# Nanobody variants against a bacterial four-helix bundle protein

The target, a bacterial four helix bundle protein: MPKNQTAKVIGNQLLRCGTSVGANYRASCRAKSPADFIAKMAIVEEECDESIYWMELIAEAGLMNEKRLTDLKNEANEILSMVVASIKTARSRK

The starting nanobody, numbered sequentially along its chain: DVQLVESGGGLVQAGGSLRLSCAASGFTSGLIYDYWGRQAPGKGREWVSGINVGYGGTAYASSVKGRFTISRDNAKNTLYLQMNNLKPEDTALYYCVKAKSFYSPFRYDDGDYAYWGQGTQVTVSS

Folding the sequences together gives this model.
């Protein structure tokens, strides 16, 4: 598979995941119930984790500036931690 | 243009309490998530606590859960962190962040998606 085609495939997947993280977090701001909030946040968690996978493929293929990629991965890991903690809090309401 | 200003830091004995505030110097819109981070000398940044702006769901790092409480005053757009039972390991520069969006592969710098404060020092003596 040519490098430019590989870059397009991986880049499109990262774009999809990244926009999905933002959109679903924004949807969670309008949640109507704890269950609705948890459902939206679970999607954010999945998409954030998948974006890290695509960033790791970008790193292995040498497709992006290493500084920029490290910054993106750090942000993704921070979001993932916050989302996991938010879900845990919402589930433990008793 | 918009500056976040933290206040309420200081020197306190272990077991003591402090309340941090974070206010914006100008108008902000489209915020979805507010959070506190901290950075101890010689260490990386650590997320501490956050609050979902619309729904109001809160989250805490395990190291502060049960001791710290995050809240917002929506009318003033002011973020608070009530810190109780402080420990020497809580010593750090505490900073607030107000985010309009998360993570975007298209952005060229982080300033376009969030506002950052410069921080307020918290020092907990043993």

All structures and binding effects here are computed predictions, not experimental measurements.

## 1. Y33->F

We began in the nanobody's CDR1, where Y33 rested against the target's Y25 and M82. Swapping it for phenylalanine gave a far poorer predicted binder, with no reliable placement on the target. Only a hydroxyl had been removed, and the known contacts did not explain so large a loss.

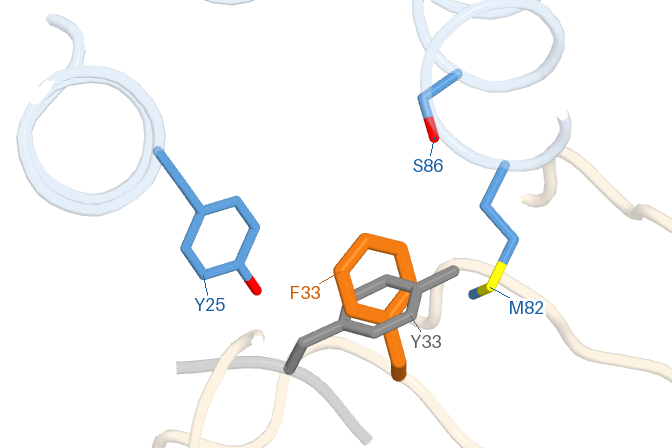
Y33->F beside target Y25, M82 and S86, with the old side chain gray, the new one orange and target residues blue. These views use one predicted model apiece and draw its polar contacts as dashes; a bond that most other predictions lack is treated as absent in the text.

## 2. R107->Y

Over in CDR3, R107 formed a salt bridge with the target's E75, and this variant put tyrosine there. The predicted effect was strongly negative, and the complex became uncertain. Tyrosine is neutral, so the lost charge pairing was the likely cost.

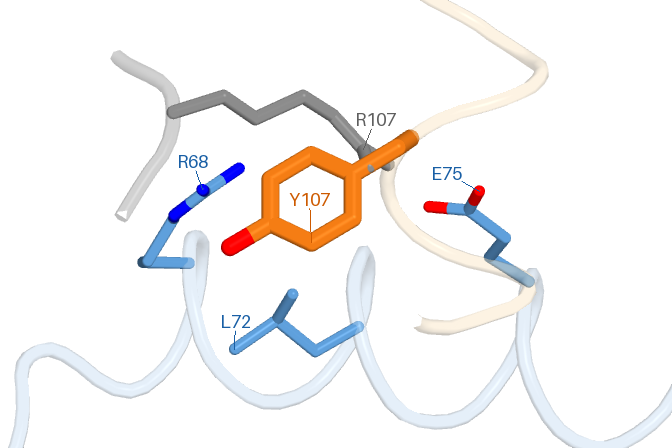
R107->Y, overlaid on the earlier pose, near target R68, L72 and E75.

## 3. Y55->R

Now to CDR2. Y55 lay against target C29, A31, S33 and F37, at a helix end and the adjoining loop, and made a backbone-to-backbone hydrogen bond with C29. Arginine here was heavily disfavored by the calculation, which found no convincing arrangement. A flexible, charged chain probably covered this patch less well than a flat ring.

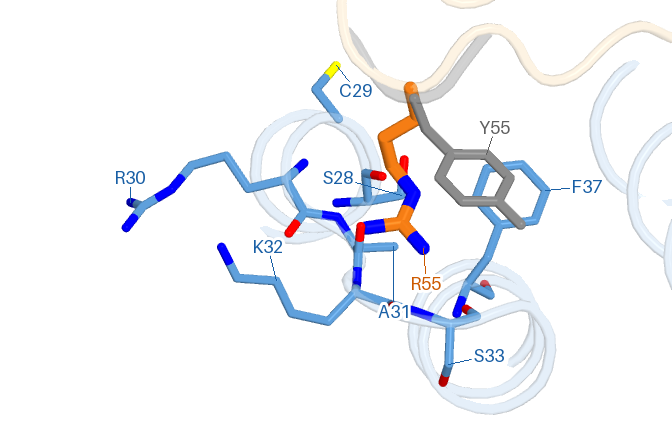
Y55->R, overlaid on the earlier pose, near target C29, A31, S33 and F37.

## 4. F102->R

The CDR3 residue F102 sat against Y25, I79 and M82 of the target. Its swap to arginine was predicted to weaken binding greatly, leaving no dependable docking. Those neighbors make a greasy surface, where burying a charge without a partner would presumably be expensive.

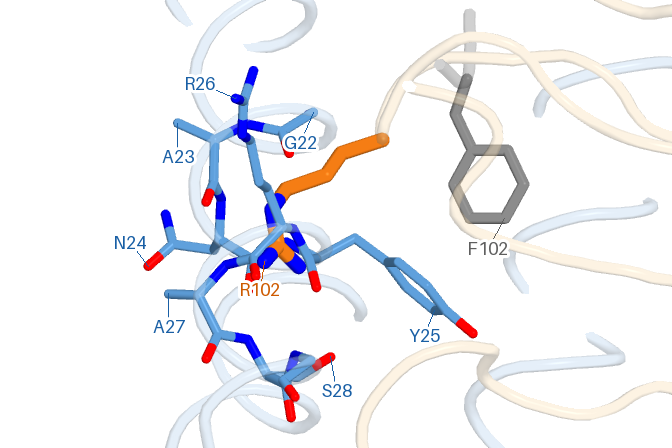
F102->R, overlaid on the earlier pose, near target G22, Y25, R26 and C29.

## 5. G54->Y

Next came G54 in CDR2, which only grazed the target's C29. With tyrosine in its place, the nanobody was a much poorer predicted binder, and its position was unresolved. There was little contact to lose, so perhaps the loop needed glycine's small size or backbone freedom.

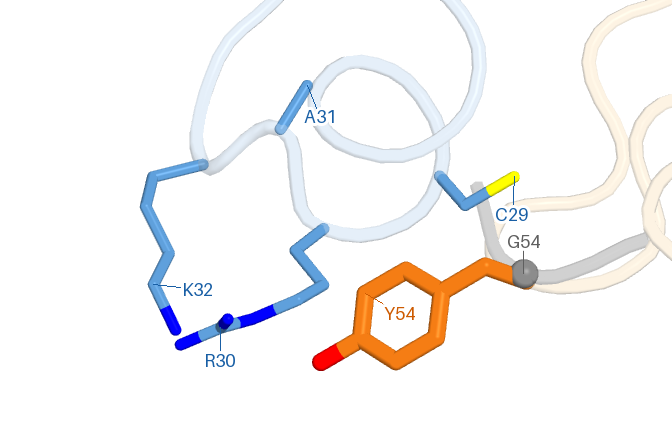
G54->Y, overlaid on the earlier pose, near target C29, R30, A31 and K32.

## 6. Y55->V

We returned to CDR2's Y55, with its ring against target C29, A31, S33 and F37, this time swapping in valine. The predicted effect was large and negative, and no trustworthy complex emerged. Valine is hydrophobic but short. Taken with arginine, it suggested that this patch preferred a broad aromatic surface.

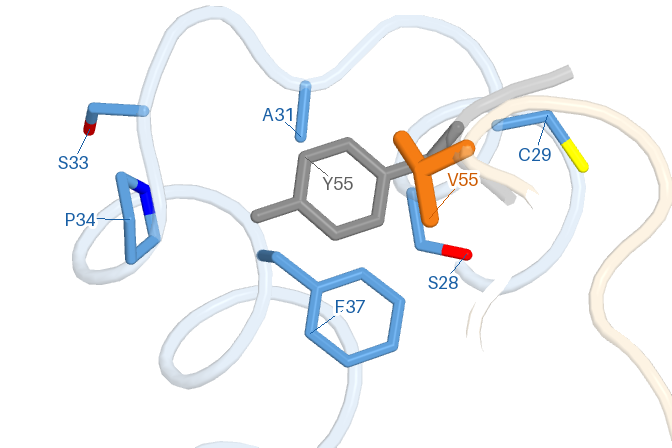
Y55->V beside target S28, C29, A31, S33, P34 and F37.

## 7. N52->T

In the same loop, N52 hydrogen-bonded to the target's Y25 and S28 while nestling against Y25, C29 and F37. The calculation strongly disfavored threonine there and could not place the nanobody with confidence. Threonine can hydrogen-bond too, but its shorter, branched side chain probably could not reproduce the amide's reach.

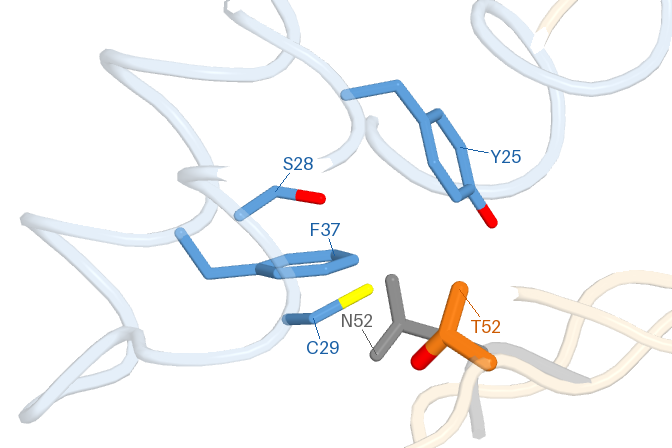
N52->T, overlaid on the earlier pose, near target Y25, S28, C29 and F37.

## 8. A59->D

At the far end of CDR2, A59 touched A85 and S86 on the target's last helix. Aspartate was predicted to weaken binding severely, and the binding mode became unclear. A methyl group suits a close approach to a helix, whereas a carboxylate would likely be cramped and cut off from water.

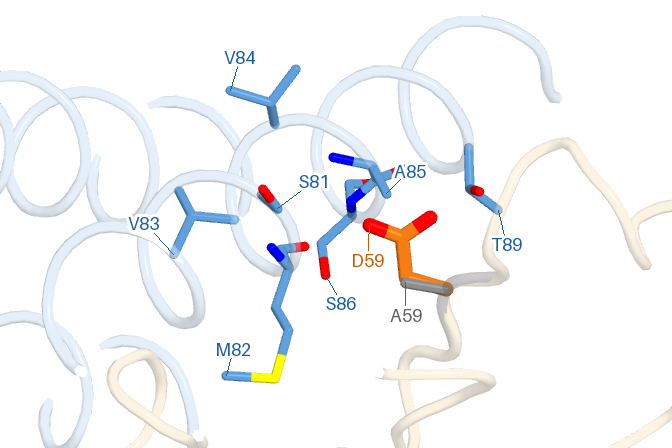
A59->D, overlaid on the earlier pose, near target M82, A85, S86 and T89.

## 9. A59->W

What about tryptophan at that same CDR2 site, where A59 met target A85 and S86? It made a far poorer predicted binder, without a credible docked structure. Since a charged and an aromatic replacement had both fared badly, limited room was the simplest inference.

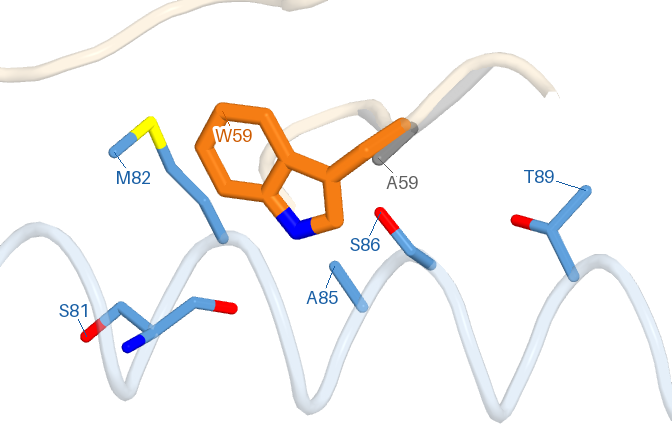
A59->W, overlaid on the earlier pose, near target S81, M82, A85, S86 and T89.

## 10. G54->N

This variant gave asparagine to CDR2's G54, the residue that brushed target C29. The predicted effect was sharply negative, and the nanobody's orientation was left in doubt. Asparagine often substitutes for glycine in turns, so this result hinted that even a modest side chain disturbed the loop.

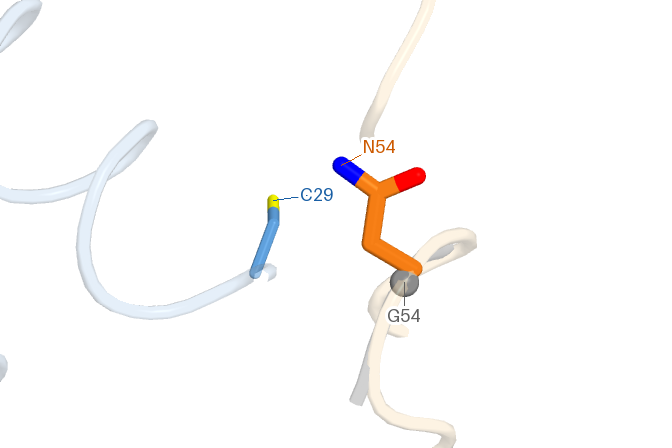
G54->N, overlaid on the earlier pose, near target C29.

## 11. Y33->Q

Back in CDR1, Y33 gave up its ring, which leaned on target Y25 and M82, for glutamine. The swap was strongly disfavored by the calculation and yielded no reliable complex. A polar amide may have suited those neighbors poorly, although that could not account for the phenylalanine result.

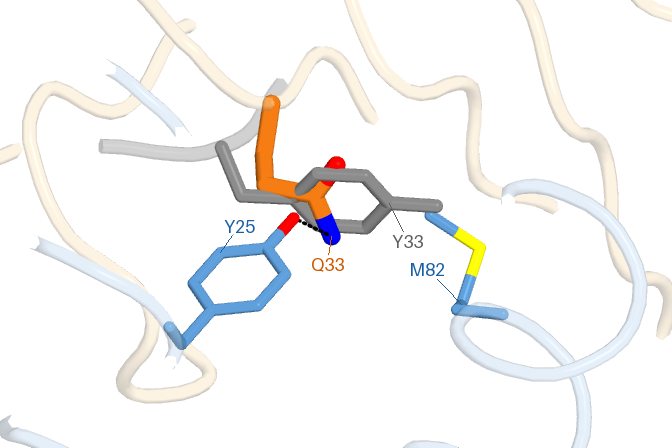
Y33->Q beside target Y25 and M82.

## 12. Y35->N

Nearby in CDR1, Y35 made only glancing contact with the target's E78. Shortening it to asparagine was predicted to weaken binding considerably, and the docking became uncertain. So light a contact hardly explained the loss; the ring may have supported the nanobody's own binding surface.

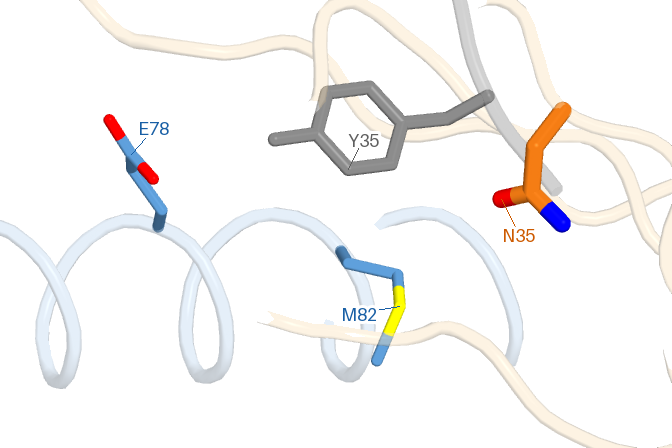
Y35->N beside target E78 and M82.

## 13. I32->W

The CDR1 residue I32 was tucked against target Y25 and C29. Tryptophan there produced a much poorer predicted binder, with no well-defined placement. The position stayed hydrophobic, so the indole's different size and shape were the likely trouble.

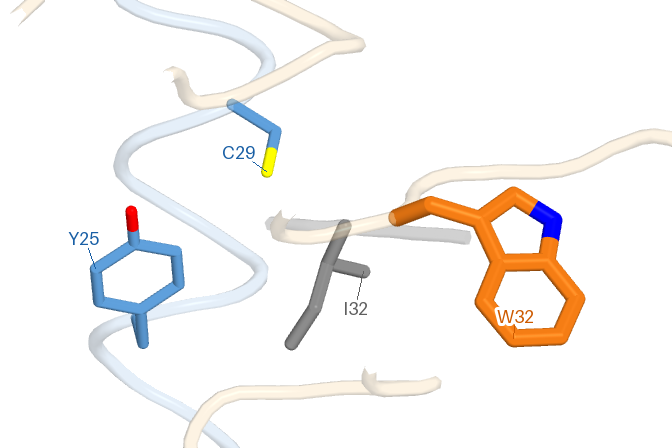
I32->W, overlaid on the earlier pose, near target Y25 and C29.

## 14. N52->V

Here valine replaced N52, the CDR2 residue hydrogen-bonded to target Y25 and S28. The calculation disfavored it by a wide margin and settled on no convincing complex. Valine has no polar group and branches close to the backbone as threonine does, so both results pointed toward asparagine's particular bonding geometry.

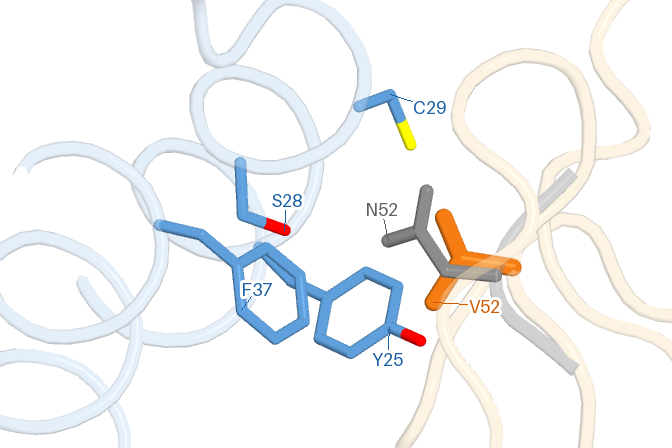
N52->V, overlaid on the earlier pose, near target Y25, S28, C29 and F37.

## 15. Y103->R

In CDR3, Y103 reached among target G18, V21, S51, M55, L72, E75, A76 and I79. It hydrogen-bonded to S51 and, through a backbone interaction, to E75. Swapping it for arginine was predicted to strengthen binding, and this variant replaced the starting design as the running best.

R103 gave up most of those contacts, but lay along E75 and formed a salt bridge with it, while the nanobody's P105 gained contact with target L72. The charge pairing and the adjusted loop plausibly outweighed the lost ring.

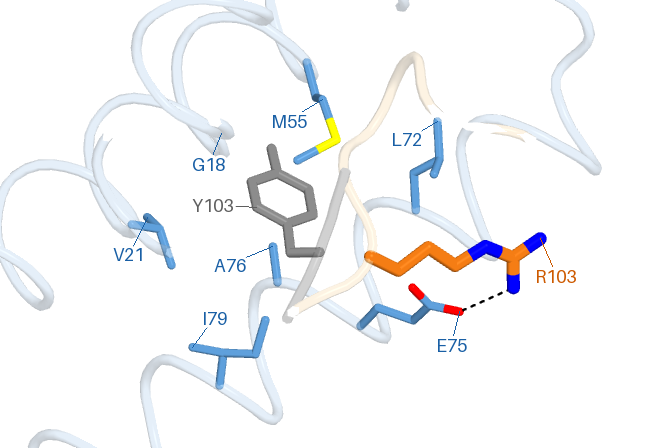
Y103->R beside target G18, V21, M55, L72, E75, A76 and I79.

## 16. F102->L

With R103 in place, leucine replaced CDR3's F102, which contacted target Y25, I79 and M82. The predicted effect was positive, and the running best now carried both swaps.

L102 kept the same partners, and the nanobody's P105 picked up target M55. Unlike arginine, leucine preserved the nonpolar character, and its smaller size may have let the loop settle closer.

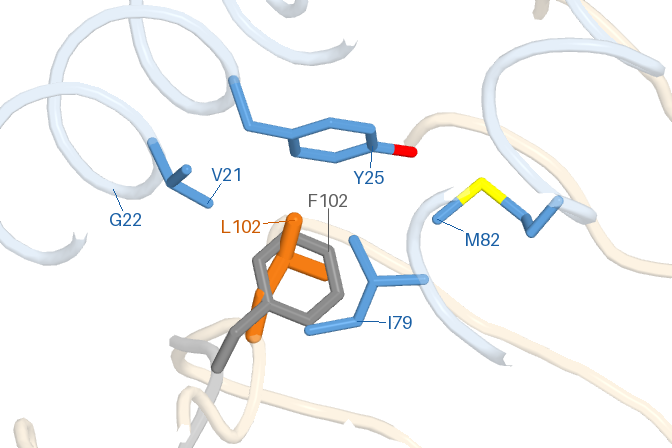
F102->L beside target V21, G22, Y25, I79 and M82.

## 17. R103->Q

Then glutamine took over from R103, the CDR3 residue salt-bridged to target E75. This was a far poorer predicted binder than the running best, so arginine stayed.

Q103 merely skimmed target G18, T19 and G22. The nanobody's F106 traded target L15 for S51 and M55, its W47 gained E78, and its Y55 stopped packing against C29. Glutamine offered neither arginine's charge nor tyrosine's broad surface, which probably left the loop poorly anchored.

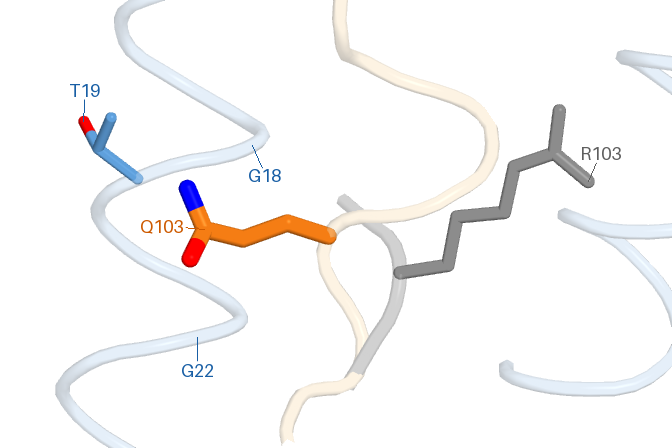
R103->Q near target G18, T19 and G22, with the previous nanobody overlaid on the new pose.

## 18. I32->L

In the running best, CDR1's I32 touched target Y25, R26 and C29. Its isomer leucine was predicted to weaken binding markedly, and no dependable arrangement was found. Only the branch point had moved, so, as with tryptophan, shape seemed to matter more than hydrophobicity alone.

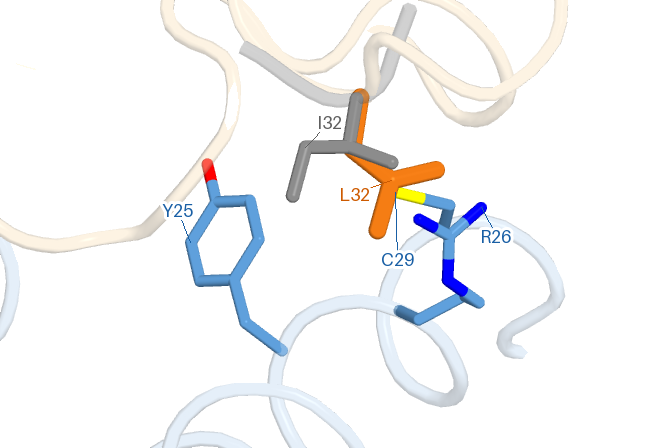
I32->L, overlaid on the earlier pose, near target Y25, R26 and C29.

## 19. Y33->I

Isoleucine went into CDR1 in place of Y33, which still rested on target Y25 and M82. The calculation favored this variant, and it became the running best.

I33 kept Y25 and exchanged M82 for I79 as the nanobody shifted on the target. The nanobody's Y35 now hydrogen-bonded to E78 and pressed against E78 and M82. In return, its I32 lost C29, and its N52 no longer packed against Y25 and F37. A compact hydrophobic side chain may have allowed this reseating. Phenylalanine and glutamine, however, had been tried before the CDR3 swaps, so the comparison was not direct.

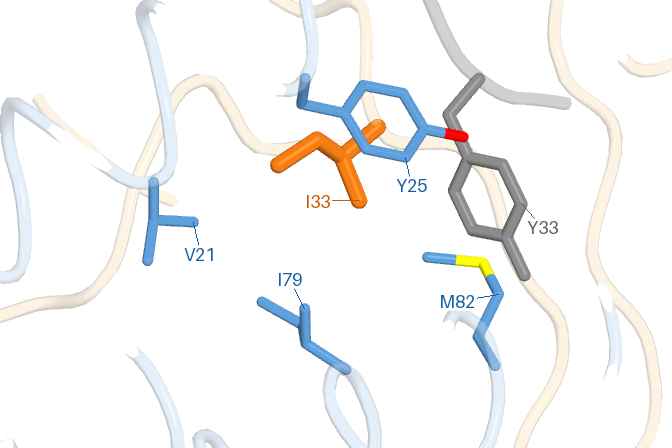
Y33->I beside target V21, Y25, I79 and M82.

## What the predictions favored

The overall best combined Y103->R, F102->L and Y33->I. It was a far better predicted binder than the starting design, with a confidently modelled interface.

Its sequence: DVQLVESGGGLVQAGGSLRLSCAASGFTSGLIIDYWGRQAPGKGREWVSGINVGYGGTAYASSVKGRFTISRDNAKNTLYLQMNNLKPEDTALYYCVKAKSLRSPFRYDDGDYAYWGQGTQVTVSS

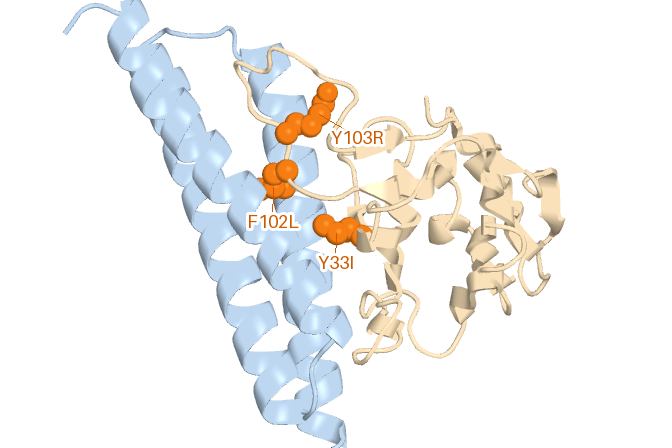
The whole final complex, with the target pale blue, the nanobody pale orange and the side chains changed from the start as orange spheres.

So what did this target want? On its helical face, the predictions favored compact hydrophobic side chains. The nanobody's I32 ended against target Y25 and R26, I33 against Y25 and I79, and L102 against V21, C48 and A76. Its P105 and F106, never swapped, covered a patch that included target L14, I58 and M64.

The target's acidic residues called for positive or hydrogen-bonding partners. R103 paired with target E75, while E78 formed hydrogen bonds with the nanobody's Y35 and framework Y95, and a salt bridge with framework R45. R107 had also resisted replacement early on, although it was no longer among the final design's main contacts.

In CDR2, the predictions favored keeping asparagine at 52 to bond with target S28, glycine at 54, tyrosine at 55 beside the target's loop, and a small alanine at 59 against target A85 and S86. They argued against added bulk at nanobody positions 32, 54 and 59, a charge at 55, 59 or 102, and glutamine at 33 or 103. Even conservative swaps deserved caution, since I32->L and Y33->F both carried large predicted penalties.